# Fitting an antibody to a bacterial TfoX/Sxy protein

The starting design is an antibody Fv set against two helices and a neighbouring loop of a bacterial TfoX/Sxy family protein. Every structure here is computed, and every binding outcome is inferred from those models without any measurement.

Target: MSNKSEKAQFLQYVLSEVLADIDGISSRAMFGGYGIYKEGIIFAIIADEQLYFKVDQSNRSDYEQYGSHPFVYSQGKTKSTTMSYWELPADIQEDRHEIAKWVEKAYEVSKNRKKNK

Starting design: VH: EVQLQESGPSLVKPSQTLSLTCSVTGDSVTNSQWSWIRKFPGNKLEYMGYIRPSGKAGYHPSLKSRISITRDTSKNQYYLQLNSVTTEDTATYYCASGNFSVWGAGTTVTVSS VL: DIVLTQSPATLSVTPGDSVSLSCRASQSVYILLHWYQQKSHESPRLLIKYTTELMSGIPSRFSGSGSGTDFTLSINSVETEDFGMYFCQQISSLPTTFGGGTKLEIK

Predicted structure:
Amino acid sequence: MSNKSEKAQFLQYVLSEVLADIDGISSRAMFGGYGIYKEGIIFAIIADEQLYFKVDQSNRSDYEQYGSHPFVYSQGKTKSTTMSYWELPADIQEDRHEIAKWVEKAYEVSKNRKKNK
Amino acid sequence: EVQLQESGPSLVKPSQTLSLTCSVTGDSVTNSQWSWIRKFPGNKLEYMGYIRPSGKAGYHPSLKSRISITRDTSKNQYYLQLNSVTTEDTATYYCASGNFSVWGAGTTVTVSS
Amino acid sequence: DIVLTQSPATLSVTPGDSVSLSCRASQSVYILLHWYQQKSHESPRLLIKYTTELMSGIPSRFSGSGSGTDFTLSINSVETEDFGMYFCQQISSLPTTFGGGTKLEIK
């Protein structure tokens, strides 16, 4: 109950504060967290009350410059990291003008990855 | 091309404050996270802390009570202050970019009476 | 803090030899490990990030491998310019930490 309430509160914060000015945002519960979608395409995830955006070689340096880290996750008994999702820098999360640019780039990265697969 | 250069005193007395400057050229100090790292005699490297593009800083827990990292955007510089130094703070001090791809040349600071 | 143990502490080789330098982490750092070279009177130079990604301008004789707790930096056919100190760094957990280094020396 308290963990579910805390997860829902963080999701609400992300939707109502971080992404408030961005059209076409939806969410879906997954992996004990959430997937975040723009126009039906996943571009972000929430895990352990942290927000991660989709990354490839075209935008990875932006995250590195801000001291971000790749997402580490568990799948069954194995632990992995993916270079495809990075923690959104706190400085960007708090900046409504910049967040829109980073969302659009993550959306395009995810959209292009679907085409290539 | 980004370049970093440390400057400051080479000798500081125990109990004083060590103050170092990192001058950044080729990029704005507000465009990246920037770090301070030190290397002790015997080749032990220690990450000291960072300053974010927002101007917020973060510190190694062992130093948190006596370290400050700040910047001056008009001079394109960021700074290290380490209070209450002892001989154990004798080291070569480096500034580095947030992704660690660019380092300054380093400045050796001796803490001695 | 995550401890990184580098071995051997010193490695003496002749130019042309191929070598492997070890870095072992006290807990898994996944692939979040960097390698540095530091020559005398120089600053550290980032060689490899994320275990295997060679930095631009680094010769292809350098390569990295490993995952989890065991990591290797390999130098195929050591050149005279390669002698110096080598450090690993984990970026998996704060604070980021470095290994104690391996000295690569001639002979």

H: and L: mark the antibody's heavy and light chains, each numbered sequentially. Residues without a prefix belong to the target.

The heavy chain meets Q65 and Y66 on one helix and the acidic D91 and E94 on another. The light chain covers P70, V72, M83 and W86, and forms salt bridges with R60 and E64. Each candidate modifies the running best, initially the starting design, and is compared with it.

## The helices and the edge of the loop

Q: H:Q33 makes a backbone hydrogen bond with Q65 and rests on Y66, while L:I91 grazes H69. Claim: H:Q33L with L:I91L is predicted to bind better. Agree or disagree?

A: Disagree; it comes out about equal and is set aside. H:L33 keeps the same contacts, probably because a backbone bond needs no particular side chain. L:L91 finds no lasting partner.

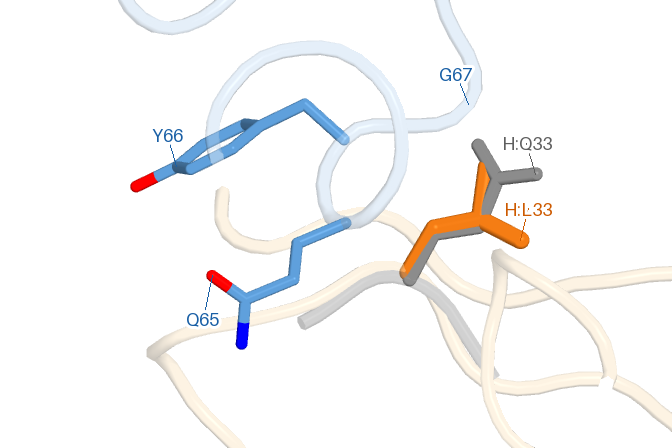
H:Q33L beside Q65, Y66 and G67, with the old side chain gray, the new one orange and target residues blue. Dashes in these pictures mark polar contacts in a single prediction; the description keeps to bonds found in a majority of the models.

Q: H:N31 brushes Q65 and Y66, and L:E53 forms a salt bridge with R60. Is H:N31S with L:E53Y a predicted improvement?

A: No, it is a large step backward, with no reliable modelled pose. Losing the charge that pairs with R60 is a plausible cause, though the two replacements cannot be separated.

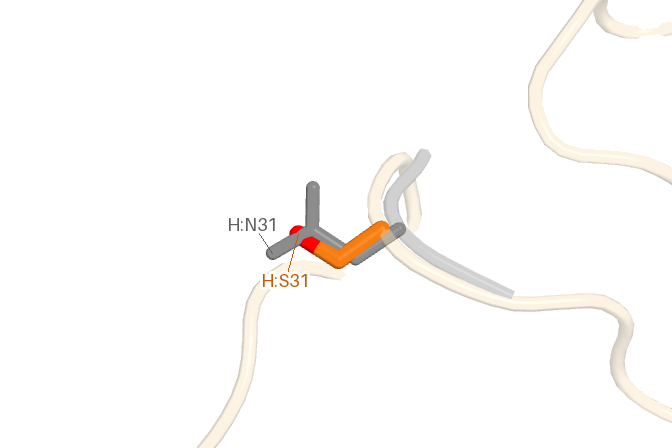
H:N31S, with no target residue near enough to draw.

Q: H:Q33 sits at Q65 and Y66, and H:S54 hydrogen-bonds to D91 through both backbone and side chain. True or false: H:Q33L with H:S54K would cost predicted binding.

A: False; predicted binding is retained, and the running best stays. H:L33 again preserves its contacts. H:K54 gives up the side-chain bond to D91 but forms a salt bridge with D95, perhaps an even trade.

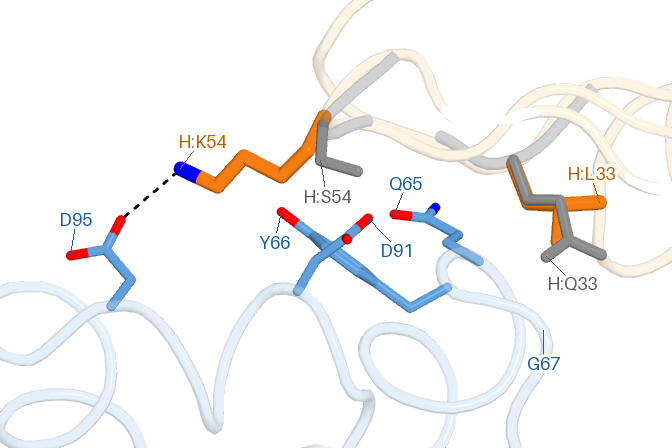
H:Q33L and H:S54K with Q65, Y66, G67, D91 and D95.

Q: H:S32 just reaches Q65, and H:P53 lies against Y66 and D91. Should H:S32A with H:P53V count as a predicted gain of binding?

A: No, it is neutral and is not kept. H:A32 settles against Q65, and H:V53 adds a backbone hydrogen bond to D91, using an NH that proline lacks. H:S54 loses its packing on D91, which may offset these additions.

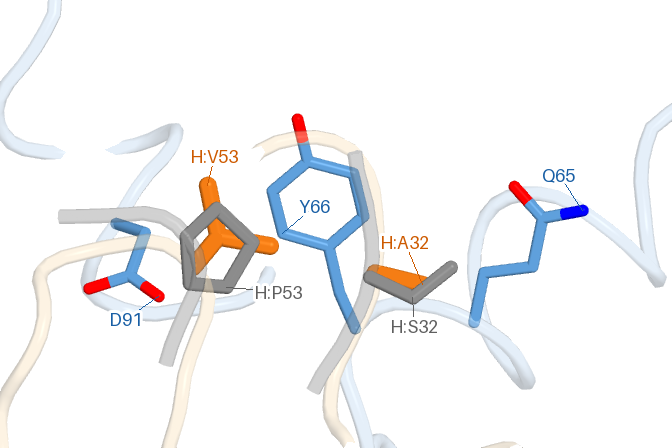
H:P53V and H:S32A near Q65, Y66 and D91.

Q: H:S32 skims Q65, and H:S54 bonds to D91. Claim: H:S32N with H:S54N is a better binder in the model. Agree or disagree?

A: Disagree; it is about equal, so nothing carries forward. H:N32 lies against Q65, while H:N54 keeps the backbone bond to D91 but loses the side-chain one. H:R52 also slips off D91. The serine hydroxyl at H:54 seems dispensable.

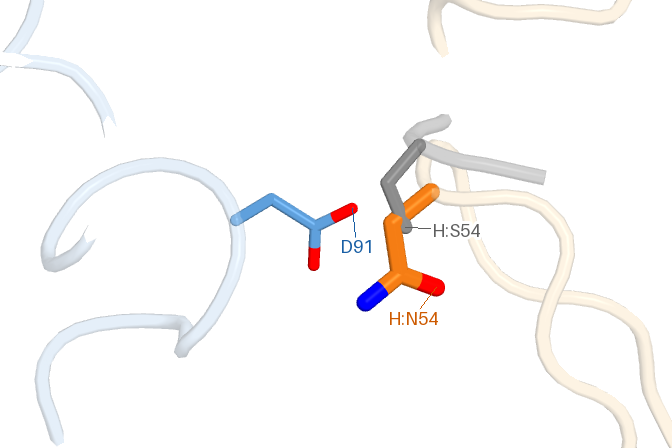
H:S54N next to D91.

## The V72 loop and the D91 patch

Q: In CDR-L1, L:Y30 spreads over V72, K79 and T81, and L:I31 touches M83. Is L:Y30T with L:I31L expected to improve binding?

A: Yes, it is a predicted improvement and becomes the running best. L:T30 keeps only V72, L:L31 moves to V72 and S80, and L:L32 gains H69 and V72. H:S32 also meets Q65, while L:Y50 leaves R60. The pair may let the loop seat more snugly around the hydrophobic V72.

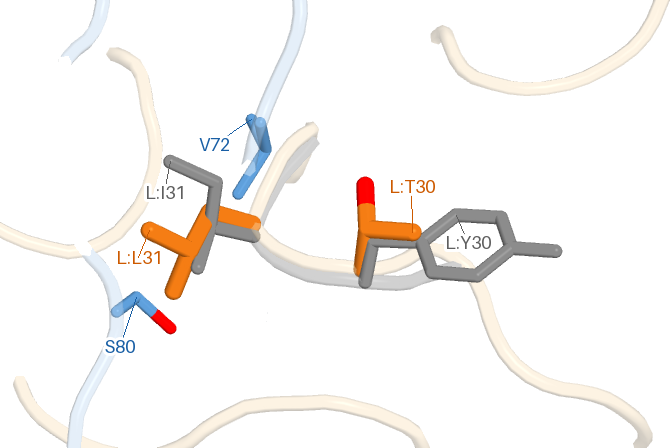
L:Y30T and L:I31L at V72 and S80, with the old binder laid onto the new pose.

Q: H:D27 is at the fringe of Q65, and L:L32 nestles against H69, P70 and V72. True or false: H:D27Y with L:L32Y would cost predicted binding.

A: True, the predicted loss is large, and no dependable pose emerges. Tyrosine may be too bulky for the space L:L32 fills, although H:D27Y could also contribute.

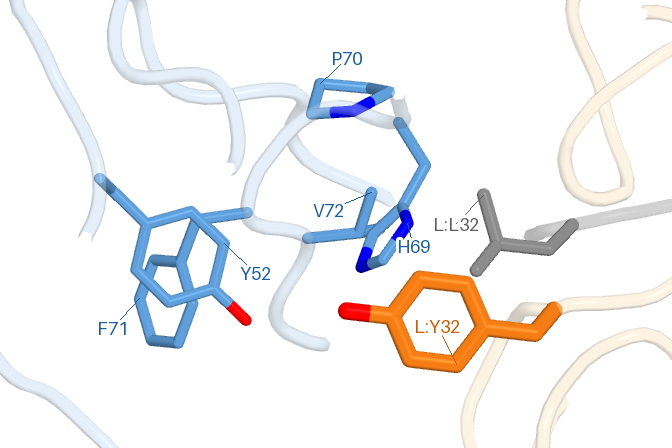
L:L32Y among Y52, H69, P70, F71 and V72.

Q: H:R52 leans on D91, which H:S54 hydrogen-bonds. Should H:R52L with H:S54A be considered a gain of binding in the model?

A: No, predicted binding drops sharply and the pose becomes uncertain. Together they strip a positive charge and a hydroxyl from beside an acidic patch. Since H:54 tolerated lysine and asparagine, the arginine is the likelier loss, but alanine was not tried separately.

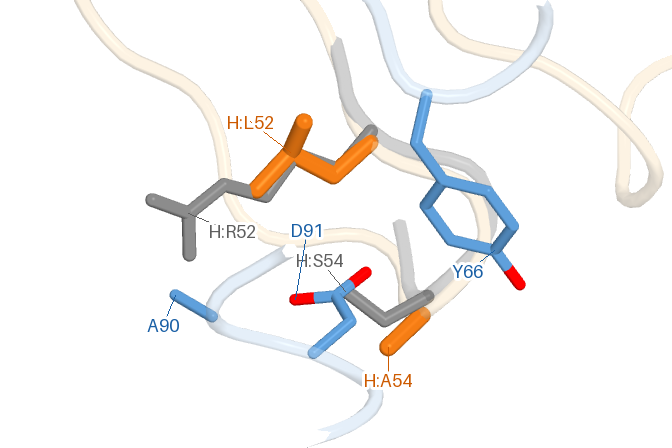
H:S54A and H:R52L near Y66, A90 and D91.

Q: H:P53 now rests on Y66, and L:I91 still grazes H69. Claim: H:P53V with L:I91L is predicted to bind better. Agree or disagree?

A: Agree, it is predicted to bind better, and both replacements are kept. H:V53 holds Y66 and adds the backbone bond to D91, while L:L91 takes over from L:L32 against H69. L:L31 gains M83, and L:Y50 hydrogen-bonds to H69. Each replacement appeared earlier in a neutral pair, so the benefit may depend on their combination or on the reshaped CDR-L1.

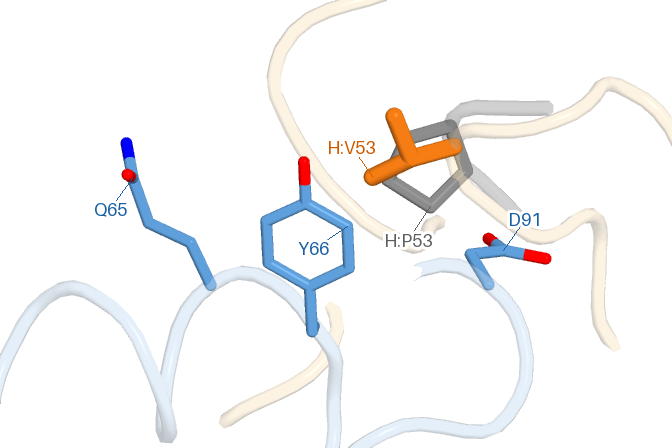
H:P53V with Q65, Y66 and D91.

## Around Q65 and H69

Q: H:Q33 contacts Q65 and Y66, and H:G98 in CDR-H3 lightly touches E64 and G67. Is H:Q33L with H:G98A a predicted improvement?

A: Yes, and it becomes the running best. H:L33 keeps the old contacts, and H:A98 puts a methyl group against Q65. H:D27 and H:S32 gain hydrogen bonds to Q65, and H:R52 forms a salt bridge with E94. H:Q33L was in two neutral candidates, which suggests alanine filling a small gap, though no candidate isolates it.

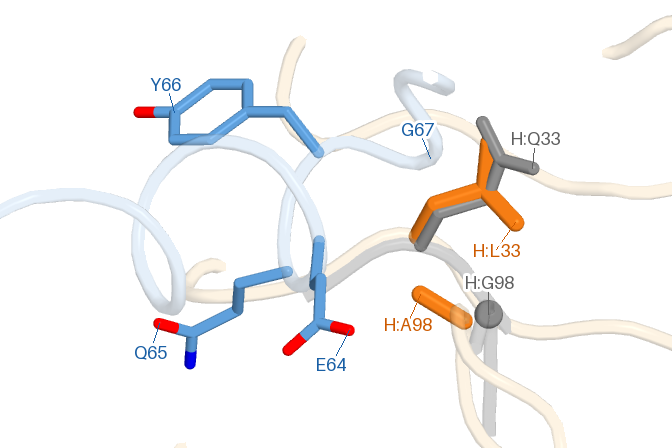
H:Q33L and H:G98A along E64, Q65, Y66 and G67.

Q: L:Y50 hydrogen-bonds to H69 and covers P70, M83 and W86, while L:L91 presses on H69. True or false: L:Y50T with L:L91S would cost predicted binding.

A: True, much of the predicted binding is lost, and the pair is dropped. L:T50 only brushes T82, and L:S91 scarcely reaches H69. H:N99 loses E64 and L:L31 loses M83. These small polar side chains probably leave the surface underfilled.

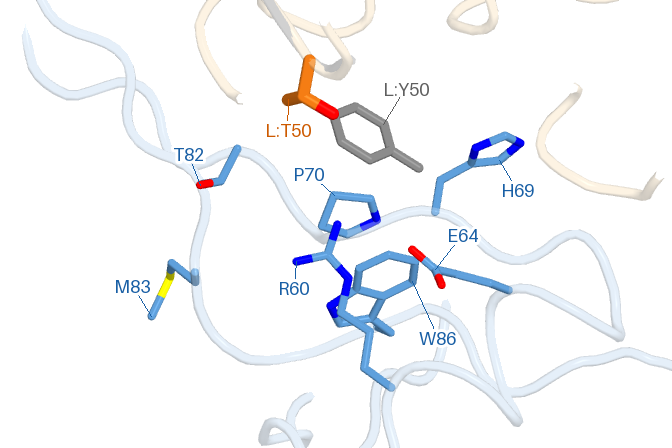
L:Y50T with R60, E64, H69, P70, T82, M83 and W86.

Q: H:L33 lies on Y66 and bonds to the Q65 backbone, and L:Y50 spans H69, P70, M83 and W86. Should H:L33K with L:Y50F count as a predicted gain?

A: No, it is a large predicted loss. H:K33 keeps its contacts, but L:F50 loses M83 and the hydrogen bond to H69. Contacts at H:S32, H:N99 and L:L31 also go, despite new ones at L:L32 and L:S67. The missing hydroxyl, a charge placed against Y66, or both could be responsible.

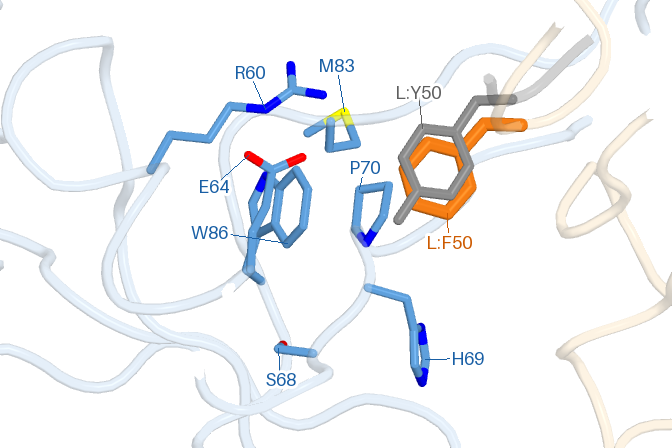
L:Y50F with R60, E64, S68, H69, P70, M83 and W86.

Q: H:D27 hydrogen-bonds to Q65, and L:L31 sits against V72 and M83. Claim: H:D27H with L:L31E is a better binder in the model. Agree or disagree?

A: Disagree; it is predicted to bind far worse. H:H27 hardly meets Q65, and L:E31 shifts to T81. L:T30 and L:Y50 find new contacts, but H:R52 and H:K56 lose their salt bridges with E94. A carboxylate suits hydrophobic neighbours poorly and may displace the whole Fv.

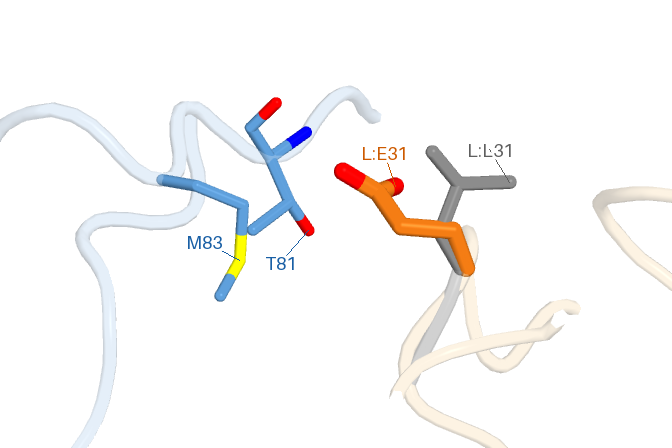
L:L31E near T81 and M83, with the old binder laid onto the new pose.

Q: H:L33 meets Q65 and Y66, and L:Y50 links H69 to the P70, M83 and W86 surface. Is H:L33F with L:Y50H expected to be an improvement?

A: No, it is a major predicted setback, without a trustworthy pose. Phenylalanine may crowd Y66, and the shorter histidine may not match tyrosine's reach. No contacts are available to distinguish these explanations.

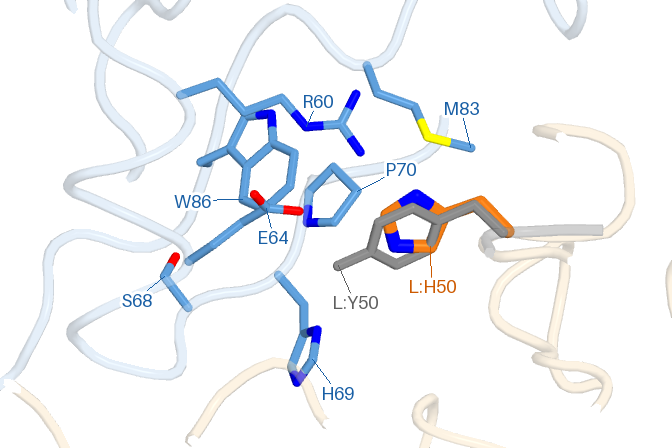
L:Y50H laid onto the earlier design's pose, with R60, E64, S68, H69, P70, M83 and W86.

Q: H:A98 tucks against Q65, and L:L91 against H69. True or false: H:A98D with L:L91Q would cost predicted binding.

A: True, the predicted cost is large, so the running best stands. H:D98 only skims E64 and Q65, while L:Q91 trades H69 for a hydrogen bond to the S68 backbone. H:S32, H:N99 and L:L31 lose contacts too. Repulsion between aspartate and E64 may compound the lost packing.

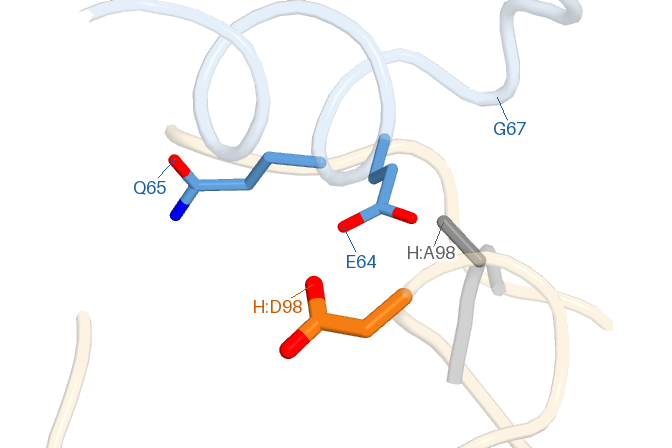
H:A98D beside E64, Q65 and G67.

## What this target wants

The best design carries H:Q33L, H:P53V, H:G98A, L:Y30T, L:I31L and L:I91L. It has a confidently modelled interface and is predicted to bind far better than the start.

Final design: VH: EVQLQESGPSLVKPSQTLSLTCSVTGDSVTNSLWSWIRKFPGNKLEYMGYIRVSGKAGYHPSLKSRISITRDTSKNQYYLQLNSVTTEDTATYYCASANFSVWGAGTTVTVSS VL: DIVLTQSPATLSVTPGDSVSLSCRASQSVTLLLHWYQQKSHESPRLLIKYTTELMSGIPSRFSGSGSGTDFTLSINSVETEDFGMYFCQQLSSLPTTFGGGTKLEIK

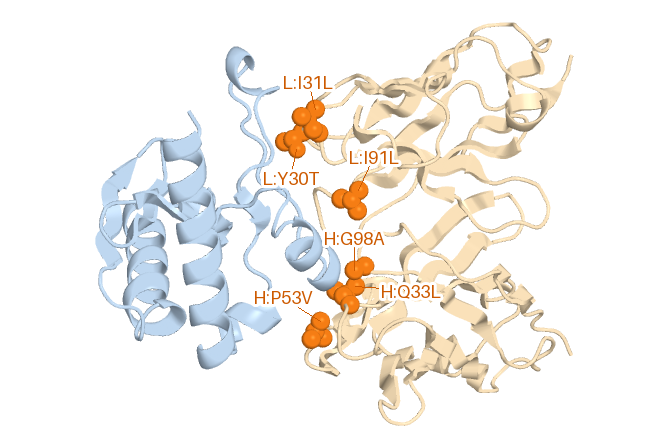
The final complex, with the target pale blue, the binder pale orange and side chains that differ from the start as orange spheres.

Because replacements came in pairs, single-position preferences remain inferences. Around Q65 and Y66, the predictions favor hydrogen bonds from H:D27 and H:S32, a small alanine at H:98, and leucine or glutamine at H:33. At D91 and E94, they favor positive charges at H:52 and H:56 and a backbone NH at H:53, with some freedom at H:54.

On the light chain, they favor compact threonine at L:30 and leucines at L:31, L:32 and L:91 against V72, M83, P70 and H69. L:Y50 supplies both a broad ring and a hydroxyl, and L:E53 complements R60.

The predictions argue against replacing L:Y50, putting acids at L:31 or H:98, adding aromatic bulk at L:32 or H:33, making L:91 polar, or removing the charges at H:52 and L:53.